Substitutions in a minibinder against an archaeal hydrogenase maturation protease

The starting design was a helical minibinder of 63 residues that laid its first and third helices against a largely helical patch on the hydrogenase maturation protease of a Thermoplasmata archaeon. All structures and all gains or losses in binding were computed, and none was checked by experiment.

Target sequence: MKKIGVIGVGNPLRRDDGIGVFLLKKLIDRKYGLPAGIEYIDGGTGYLNLIHDLDRFDIVVFIDAVDFNGKPGDSKIFEYEDIKSKKINFSSSSHGEDIVQVIDFSKSVDMLPERVVFFGVQPKDVSFGDTFSDELSTKSDVLIDDLICYLKKLVDDI

Starting binder sequence: MTPSQELIRLFREVQELIRQGDEAWREAVRRFRARRHLSPADERVMRKIEEVARRLAAERARQ

Modelled complex:
Amino acid sequence: MKKIGVIGVGNPLRRDDGIGVFLLKKLIDRKYGLPAGIEYIDGGTGYLNLIHDLDRFDIVVFIDAVDFNGKPGDSKIFEYEDIKSKKINFSSSSHGEDIVQVIDFSKSVDMLPERVVFFGVQPKDVSFGDTFSDELSTKSDVLIDDLICYLKKLVDDI
Amino acid sequence: MTPSQELIRLFREVQELIRQGDEAWREAVRRFRARRHLSPADERVMRKIEEVARRLAAERARQ
């Protein structure tokens, strides 16, 4: 049976940059409707500790604020290979470069999961602050539902 | 520096030395191990670094 990890990353003190951690916590609090066999990890801003988290799973899904030139509050699902092939213009917040470096390292030492997926959310504002932009606040329930829908599909397809 | 940062830094040093054909990467690995007590998880990563380093060095020597 394939092991699946869902990792929320970001900084809750940088407004929309906290969306990944927030959505992860909302998944954990919502006990009904979640597929079985998924481990949920609050990655916070500890991106360089992700080596060990990546090694534990066959499939990893990051929930992250990602600038993919979308409308604030939009979500996009893409894989690490889409970033490396430059199909996705990955212009992340302050932590995205560190995540890619960790994934690159894991690949170079033959420890990369079979799949590394991003559930990216387009931010509006990542300045210092502990509140979301209006755009992300309005979208939070839709984003949770979209994320759950994706995770169910992911489990069904393995 | 976290243990994961140290392992990534070590591997980058090892790769660069191997690219240069410099056998000092073996001493860098030995010194890293000698000065640390690795957790089981970090030990697994370290063994992967060593395995890949040996493979890269062998490939470099054939060029």

The centre of the interface was hydrophobic, with binder Ile8, Phe11, Val45 and Ile49 gathered around target Phe105, and further packing on target Ile51, Val109 and Met111. Polar contacts lay around it: binder Asp42 hydrogen-bonded to target His52, while binder Arg44 and Arg55 formed salt bridges with target Asp55 and Asp110, respectively. Each round made two substitutions in the incumbent, the best design up to that point, so every outcome belonged to a pair. Residues below are the binder's unless marked as the target's.

Round 1 put leucine in place of Ile49 and isoleucine in place of Arg55, and was predicted to weaken binding. Both positions lay on the third helix. Leu49 still rested on target Phe105, but Ile55, lacking a charge, gave up the salt bridge to target Asp110 and found no lasting partner. The starting design remained the incumbent.

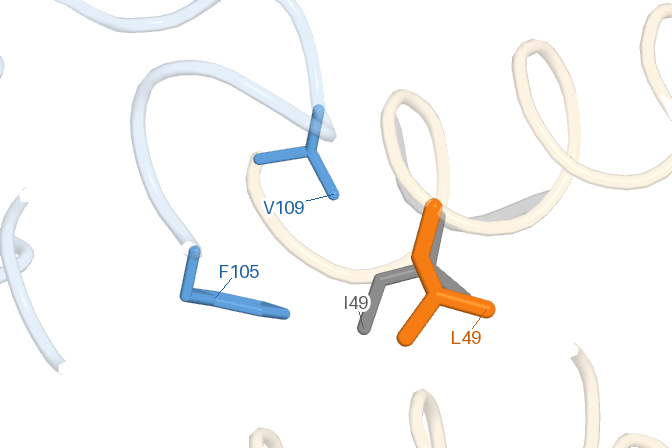
Leucine in place of Ile49 near target Phe105 and Val109, with the old side chain gray, the new one orange and target residues blue. Each close-up shows one of several predicted models, with close polar atoms joined by dashes; the discussion ignores those that don't recur across predictions.

In round 2, alanine in place of Ile49 and methionine in place of Arg55 were predicted to weaken binding greatly. Alanine's methyl group fell short of target Phe105 and only grazed target Val109. The salt bridge was again lost, as was the packing of Ser4 on target Ile51. An underfilled centre may explain why this pair, also discarded, fared worse than the previous one.

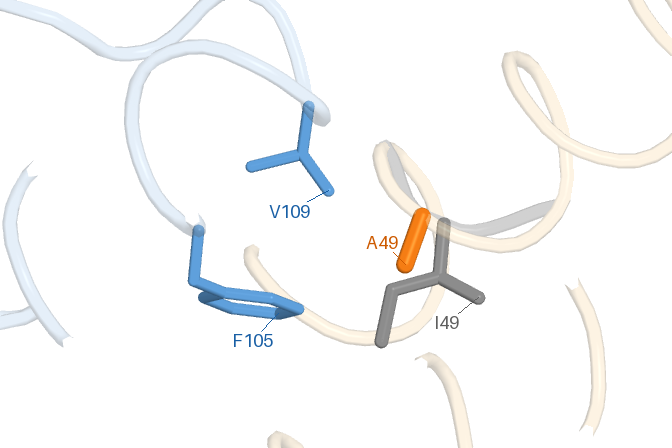
Alanine in place of Ile49, beside target Phe105 and Val109.

Proline in place of Ser4 and valine in place of Ile49, in round 3, were predicted to strengthen binding. Ser4, early in the first helix, had hydrogen-bonded to the backbone of target Leu48 and touched target Ile51. Proline lost that bond but set its ring against target Leu48, Asn49 and Ile51, and its rigid backbone is generally well tolerated in a helix's first turn. Val49 kept the contact with target Phe105, while Val45 took over from Ile8 in touching target Ile51. Both substitutions were carried forward.

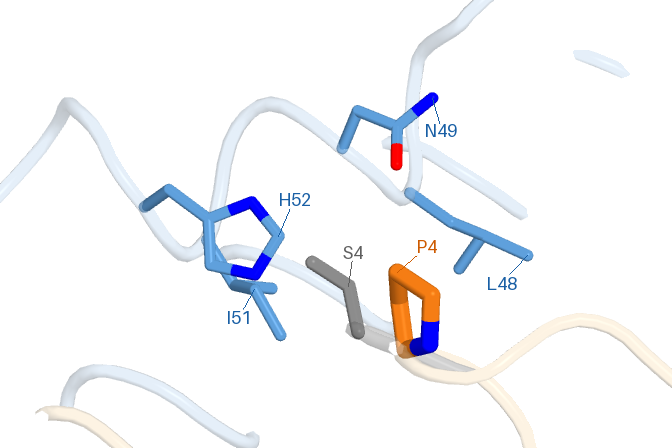
Proline in place of Ser4, with target Leu48, Asn49, Ile51 and His52.

Round 4 introduced alanine in place of Pro4 and aspartate in place of Lys48, and binding was predicted to weaken sharply. The variant could not be placed reliably on the target. It had lost both the proline ring and the long lysine chain that lay on target Met111, and a new negative charge near target Asp55 and Asp110 may have added repulsion. The incumbent stood.

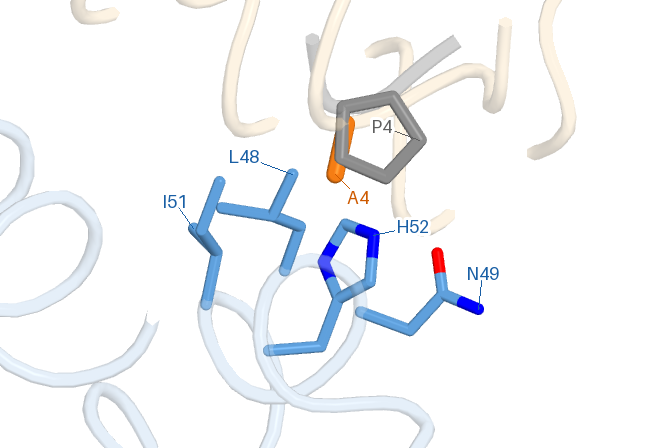
Alanine in place of Pro4, with target Leu48, Asn49, Ile51 and His52.

With arginine in place of Thr2 and glutamine in place of Asp42, round 5 was predicted to weaken binding substantially. Thr2, in the loop before the first helix, had only brushed target Leu48, and arginine made no stable contact. Gln42 stayed against target His52 but without the hydrogen bond, suggesting that the shorter, charged aspartate was a better partner for the imidazole ring. Neither substitution was kept.

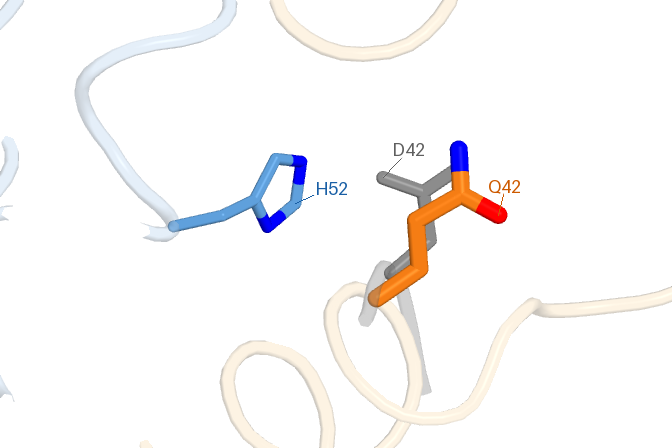
Glutamine in place of Asp42, beside target His52.

Round 6 put arginine in place of Ala41 and alanine in place of Val52, a pair predicted to strengthen binding. Both third-helix positions kept their partners, Arg41 lying on target His52 and Ala52 on target Val109. Lys48 now also reached target Val109, perhaps because the smaller alanine left it room. Arg55 lost its salt bridge to target Asp110, which implied that this bridge was dispensable. The variant became the incumbent.

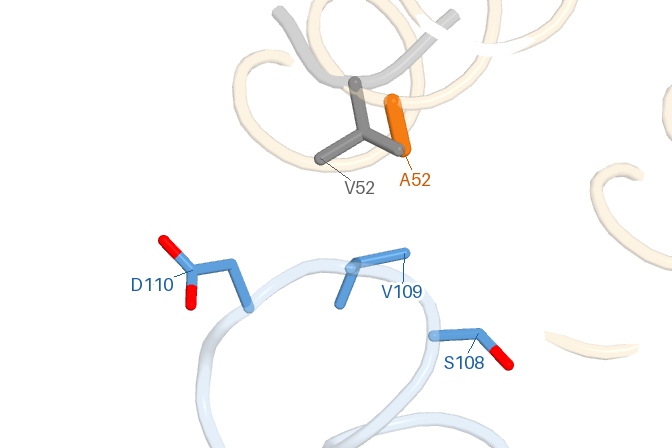
Alanine in place of Val52, with target Ser108, Val109 and Asp110.

Glutamate in place of Arg12 and glutamine in place of Val49 followed in round 7 and were predicted to weaken binding severely. Arg12 had rested on target Gln101 and Val49 on target Phe105, but no dependable arrangement emerged for the variant, which was dropped. A polar amide in the hydrophobic centre was a plausible cause, although the charge reversal on the first helix could also have contributed.

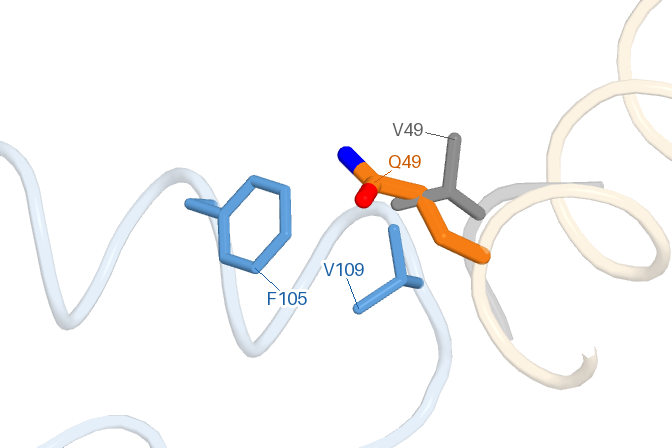
Glutamine in place of Val49, laid onto the earlier design's pose near target Phe105 and Val109.

In round 8, tyrosine in place of Pro4 and isoleucine in place of Arg41 were predicted to weaken binding by a wide margin. Tyrosine kept all of proline's partners and added packing and a hydrogen bond with target His52, which Ile41 also still touched. The contacts did not explain the result, and the incumbent was retained.

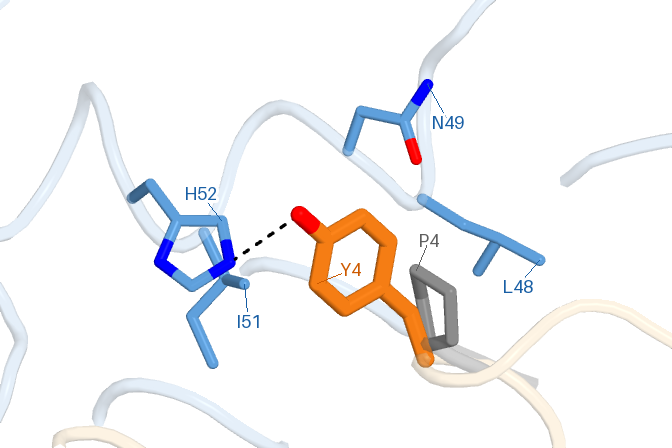
Tyrosine in place of Pro4, with target Leu48, Asn49, Ile51 and His52.

Round 9, with tyrosine in place of Arg44 and glutamine in place of Val45, was predicted to weaken binding greatly. Tyr44 lay on target Met111 and left target Asp55 without its salt bridge. Gln45 retained valine's packing on target Ile51 and Met111 and hydrogen-bonded to target Asp55 and the backbone of target Ile51, but lost target Phe105. Burying an amide costs it bonds to water, so the new hydrogen bonds probably did little to offset these losses. The pair was set aside.

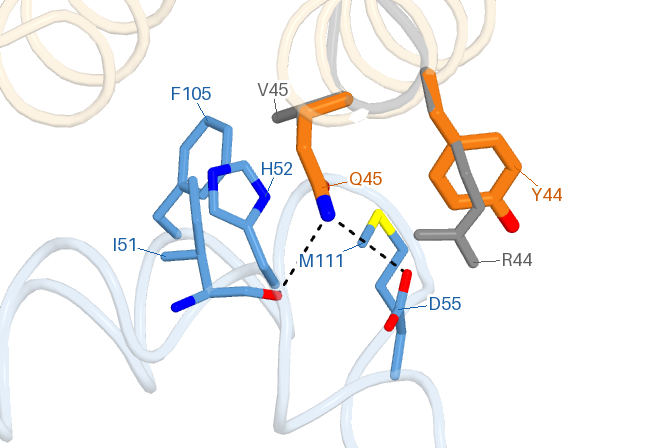
Glutamine in place of Val45 and tyrosine in place of Arg44, with target Ile51, His52, Asp55, Phe105 and Met111.

Phenylalanine in place of Arg44 and methionine in place of Val49 made up round 10, and binding was predicted to weaken. Like tyrosine, Phe44 traded the salt bridge with target Asp55 for contact with target Met111. Met49 reached both target Phe105 and Val109, keeping the centre nonpolar, which may be why the setback was smaller than in round 9. The incumbent was unchanged.

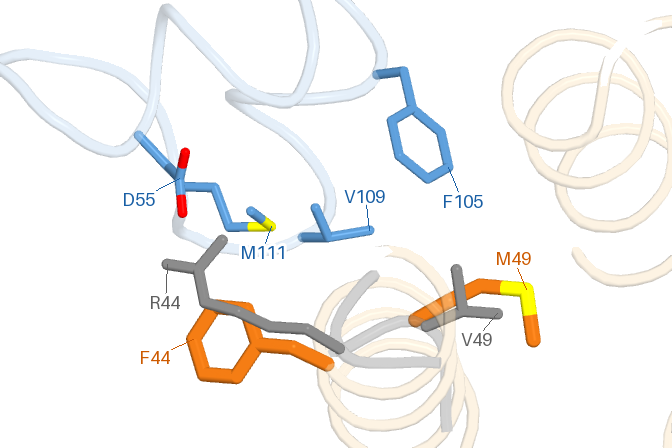
Methionine in place of Val49 and phenylalanine in place of Arg44, with target Asp55, Phe105, Val109 and Met111.

Round 11 combined threonine in place of Pro4 with tyrosine in place of Gln15 and was predicted to weaken binding. Threonine held on to target Leu48 and Ile51 but not target Asn49. Further along the first helix, Gln15 had only skimmed target Ser108, and tyrosine made no persistent contact, so it apparently offered nothing in return. Neither was adopted.

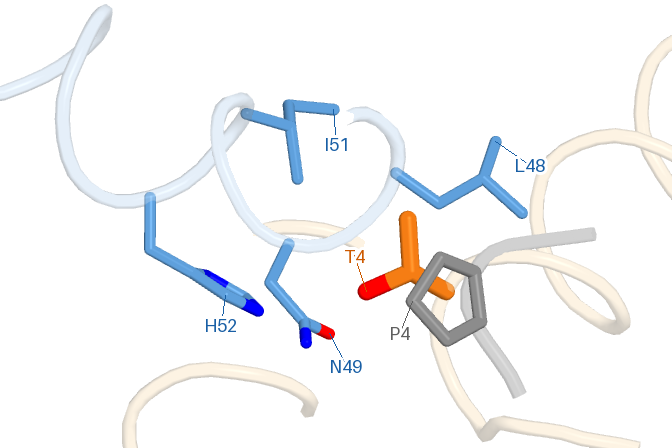
Threonine in place of Pro4, with target Leu48, Asn49, Ile51 and His52.

In round 12, methionine in place of Arg41 and isoleucine in place of Lys48 were predicted to weaken binding sharply. The modelled complex was too uncertain to interpret, and the variant was discarded. Arg41 had lain on target His52, and Lys48 on target Val109 and Met111. Removing both positive charges from a helix facing target Asp55 and Asp110 may have been costly.

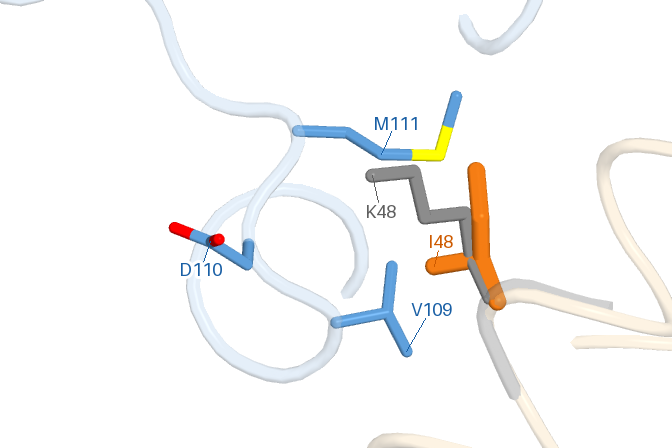
Isoleucine in place of Lys48, laid onto the earlier design's pose near target Val109, Asp110 and Met111.

Round 13 put leucine in place of Phe11 and glycine in place of Ala52, which was predicted to weaken binding substantially. No trustworthy placement was found, and the incumbent stayed. The Phe11 ring had spanned target Phe105, Ser108 and Val109, a surface that leucine probably could not cover as well. Glycine removed the methyl group that met target Val109 and may also have loosened the third helix.

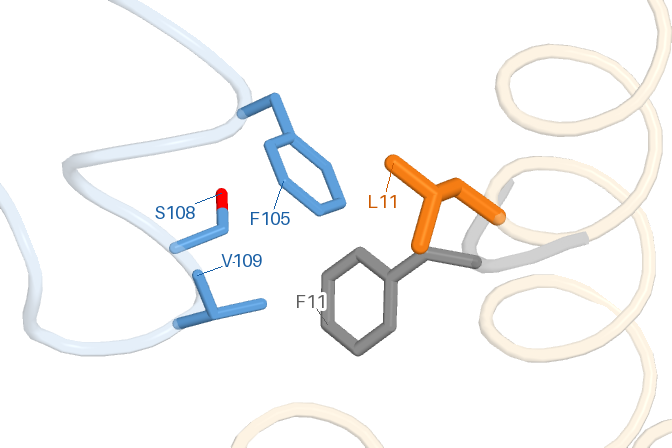
Leucine in place of Phe11, laid onto the earlier design's pose near target Phe105, Ser108 and Val109.

Tyrosine in place of Lys48 and histidine in place of Arg55, in round 14, were predicted to weaken binding greatly. Tyr48 kept target Val109 and Met111 and added packing and a hydrogen bond with target Asp55. His55 lost only arginine's glancing contact with target Ser108 and Asp110. These contacts gave no clear reason for the result, though the pair, which was not kept, again removed positive charge near the target's acidic residues.

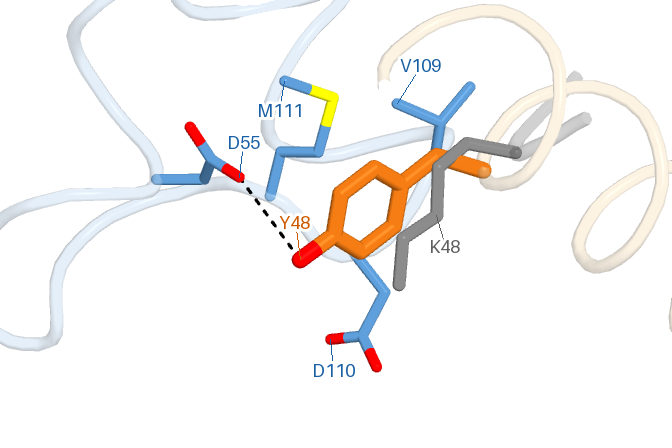
Tyrosine in place of Lys48, with target Asp55, Val109, Asp110 and Met111.

Round 15 introduced histidine in place of Ile8 and lysine in place of Arg55, and binding was predicted to strengthen. Ile8 had packed against target Phe105, whereas the flat histidine ring reached both that residue and target Leu48. Lys55 had no regular partner but preserved the positive charge. The wider reach of His8 may have helped, though the two effects could not be separated. Both substitutions entered the incumbent.

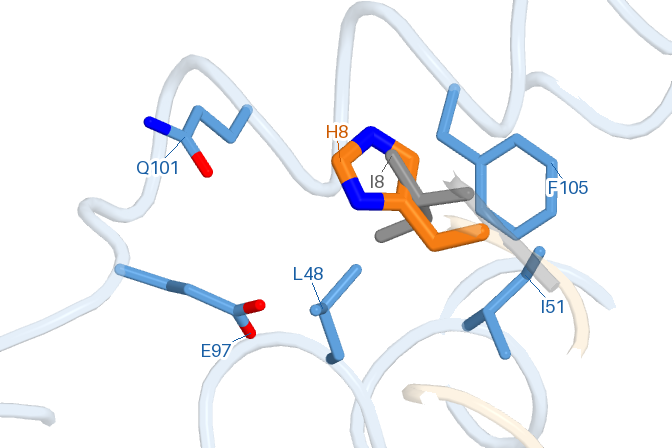
Histidine in place of Ile8, with target Leu48, Ile51, Glu97, Gln101 and Phe105.

With valine in place of Thr2 and isoleucine in place of Pro4, round 16 was predicted to weaken binding severely. In the incumbent, Thr2 now touched and hydrogen-bonded to target Asn49, and valine, which has no hydroxyl, lost both contacts. Ile4 kept target Leu48 and Ile51 but exchanged target Asn49 for target Val102 and Phe105, while His8 lost target Leu48. The added hydrophobic contact apparently did not repay these losses, and the pair was dropped.

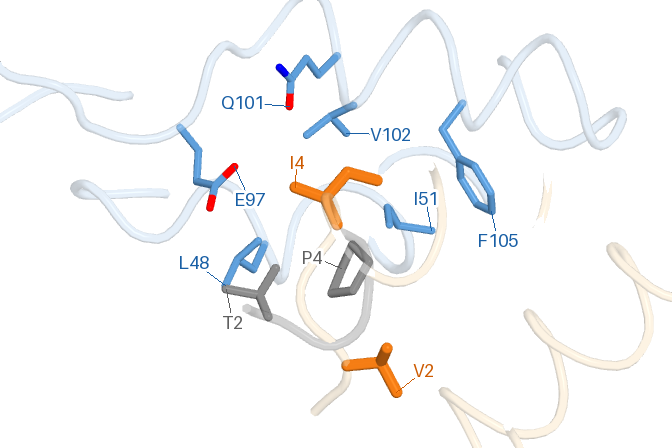
Isoleucine in place of Pro4 and valine in place of Thr2, with the old binder laid onto the new pose near target Leu48, Ile51, Val102 and Phe105.

In round 17, glutamine in place of Phe11 and alanine in place of Val49 were predicted to weaken binding greatly. The variant had no reliable position on the target and was not kept. Both original side chains had rested on target Phe105, so making one polar and shortening the other probably undermined the hydrophobic centre from both helices.

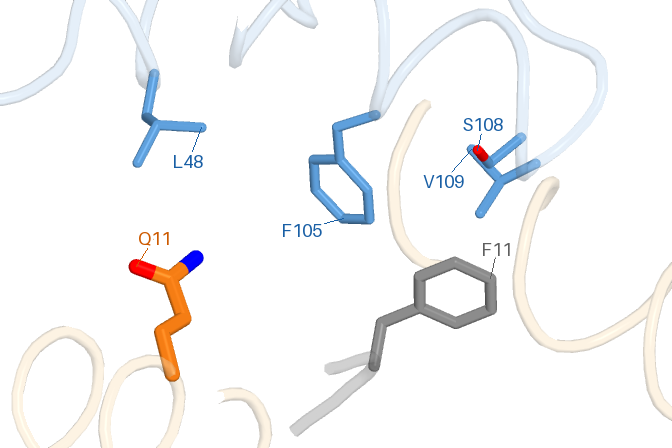
Glutamine in place of Phe11, laid onto the earlier design's pose near target Leu48, Phe105, Ser108 and Val109.

The best design overall came from round 15 and differed from the start by Pro4, His8, Arg41, Val49, Ala52 and Lys55. Together these substitutions were predicted to strengthen binding greatly, and the interface was modelled with confidence.

Final binder sequence: MTPPQELHRLFREVQELIRQGDEAWREAVRRFRARRHLSPRDERVMRKVEEAARKLAAERARQ

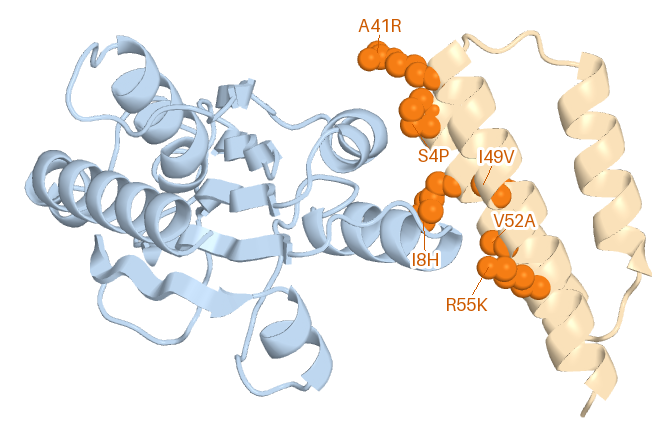
The final complex, with the target pale blue, the binder pale orange and side chains that differ from the start as orange spheres.

Within the limits of paired substitutions, the predictions favored a binder that enclosed target Phe105 and its hydrophobic neighbors with an aromatic ring at position 11, histidine at 8 and compact nonpolar valines at 45 and 49, with alanine at 52 sufficient against target Val109. They favored proline at 4 against target Leu48, Asn49 and Ile51, and a hydrogen-bonding threonine at 2. Along the third helix they favored arginine at 41 and aspartate at 42 beside target His52, arginine at 44 paired with target Asp55, and lysine at 48, which in the final design lay across target Val109 and Met111 and formed a salt bridge with target Asp110. Position 55 needed no direct contact. The predictions disfavored pairs that put glutamine in the hydrophobic centre, shrank position 49 to alanine, replaced Pro4, Phe11 or Asp42, or removed the positive charge at 41, 44 or 48, even when the new side chain touched more of the target.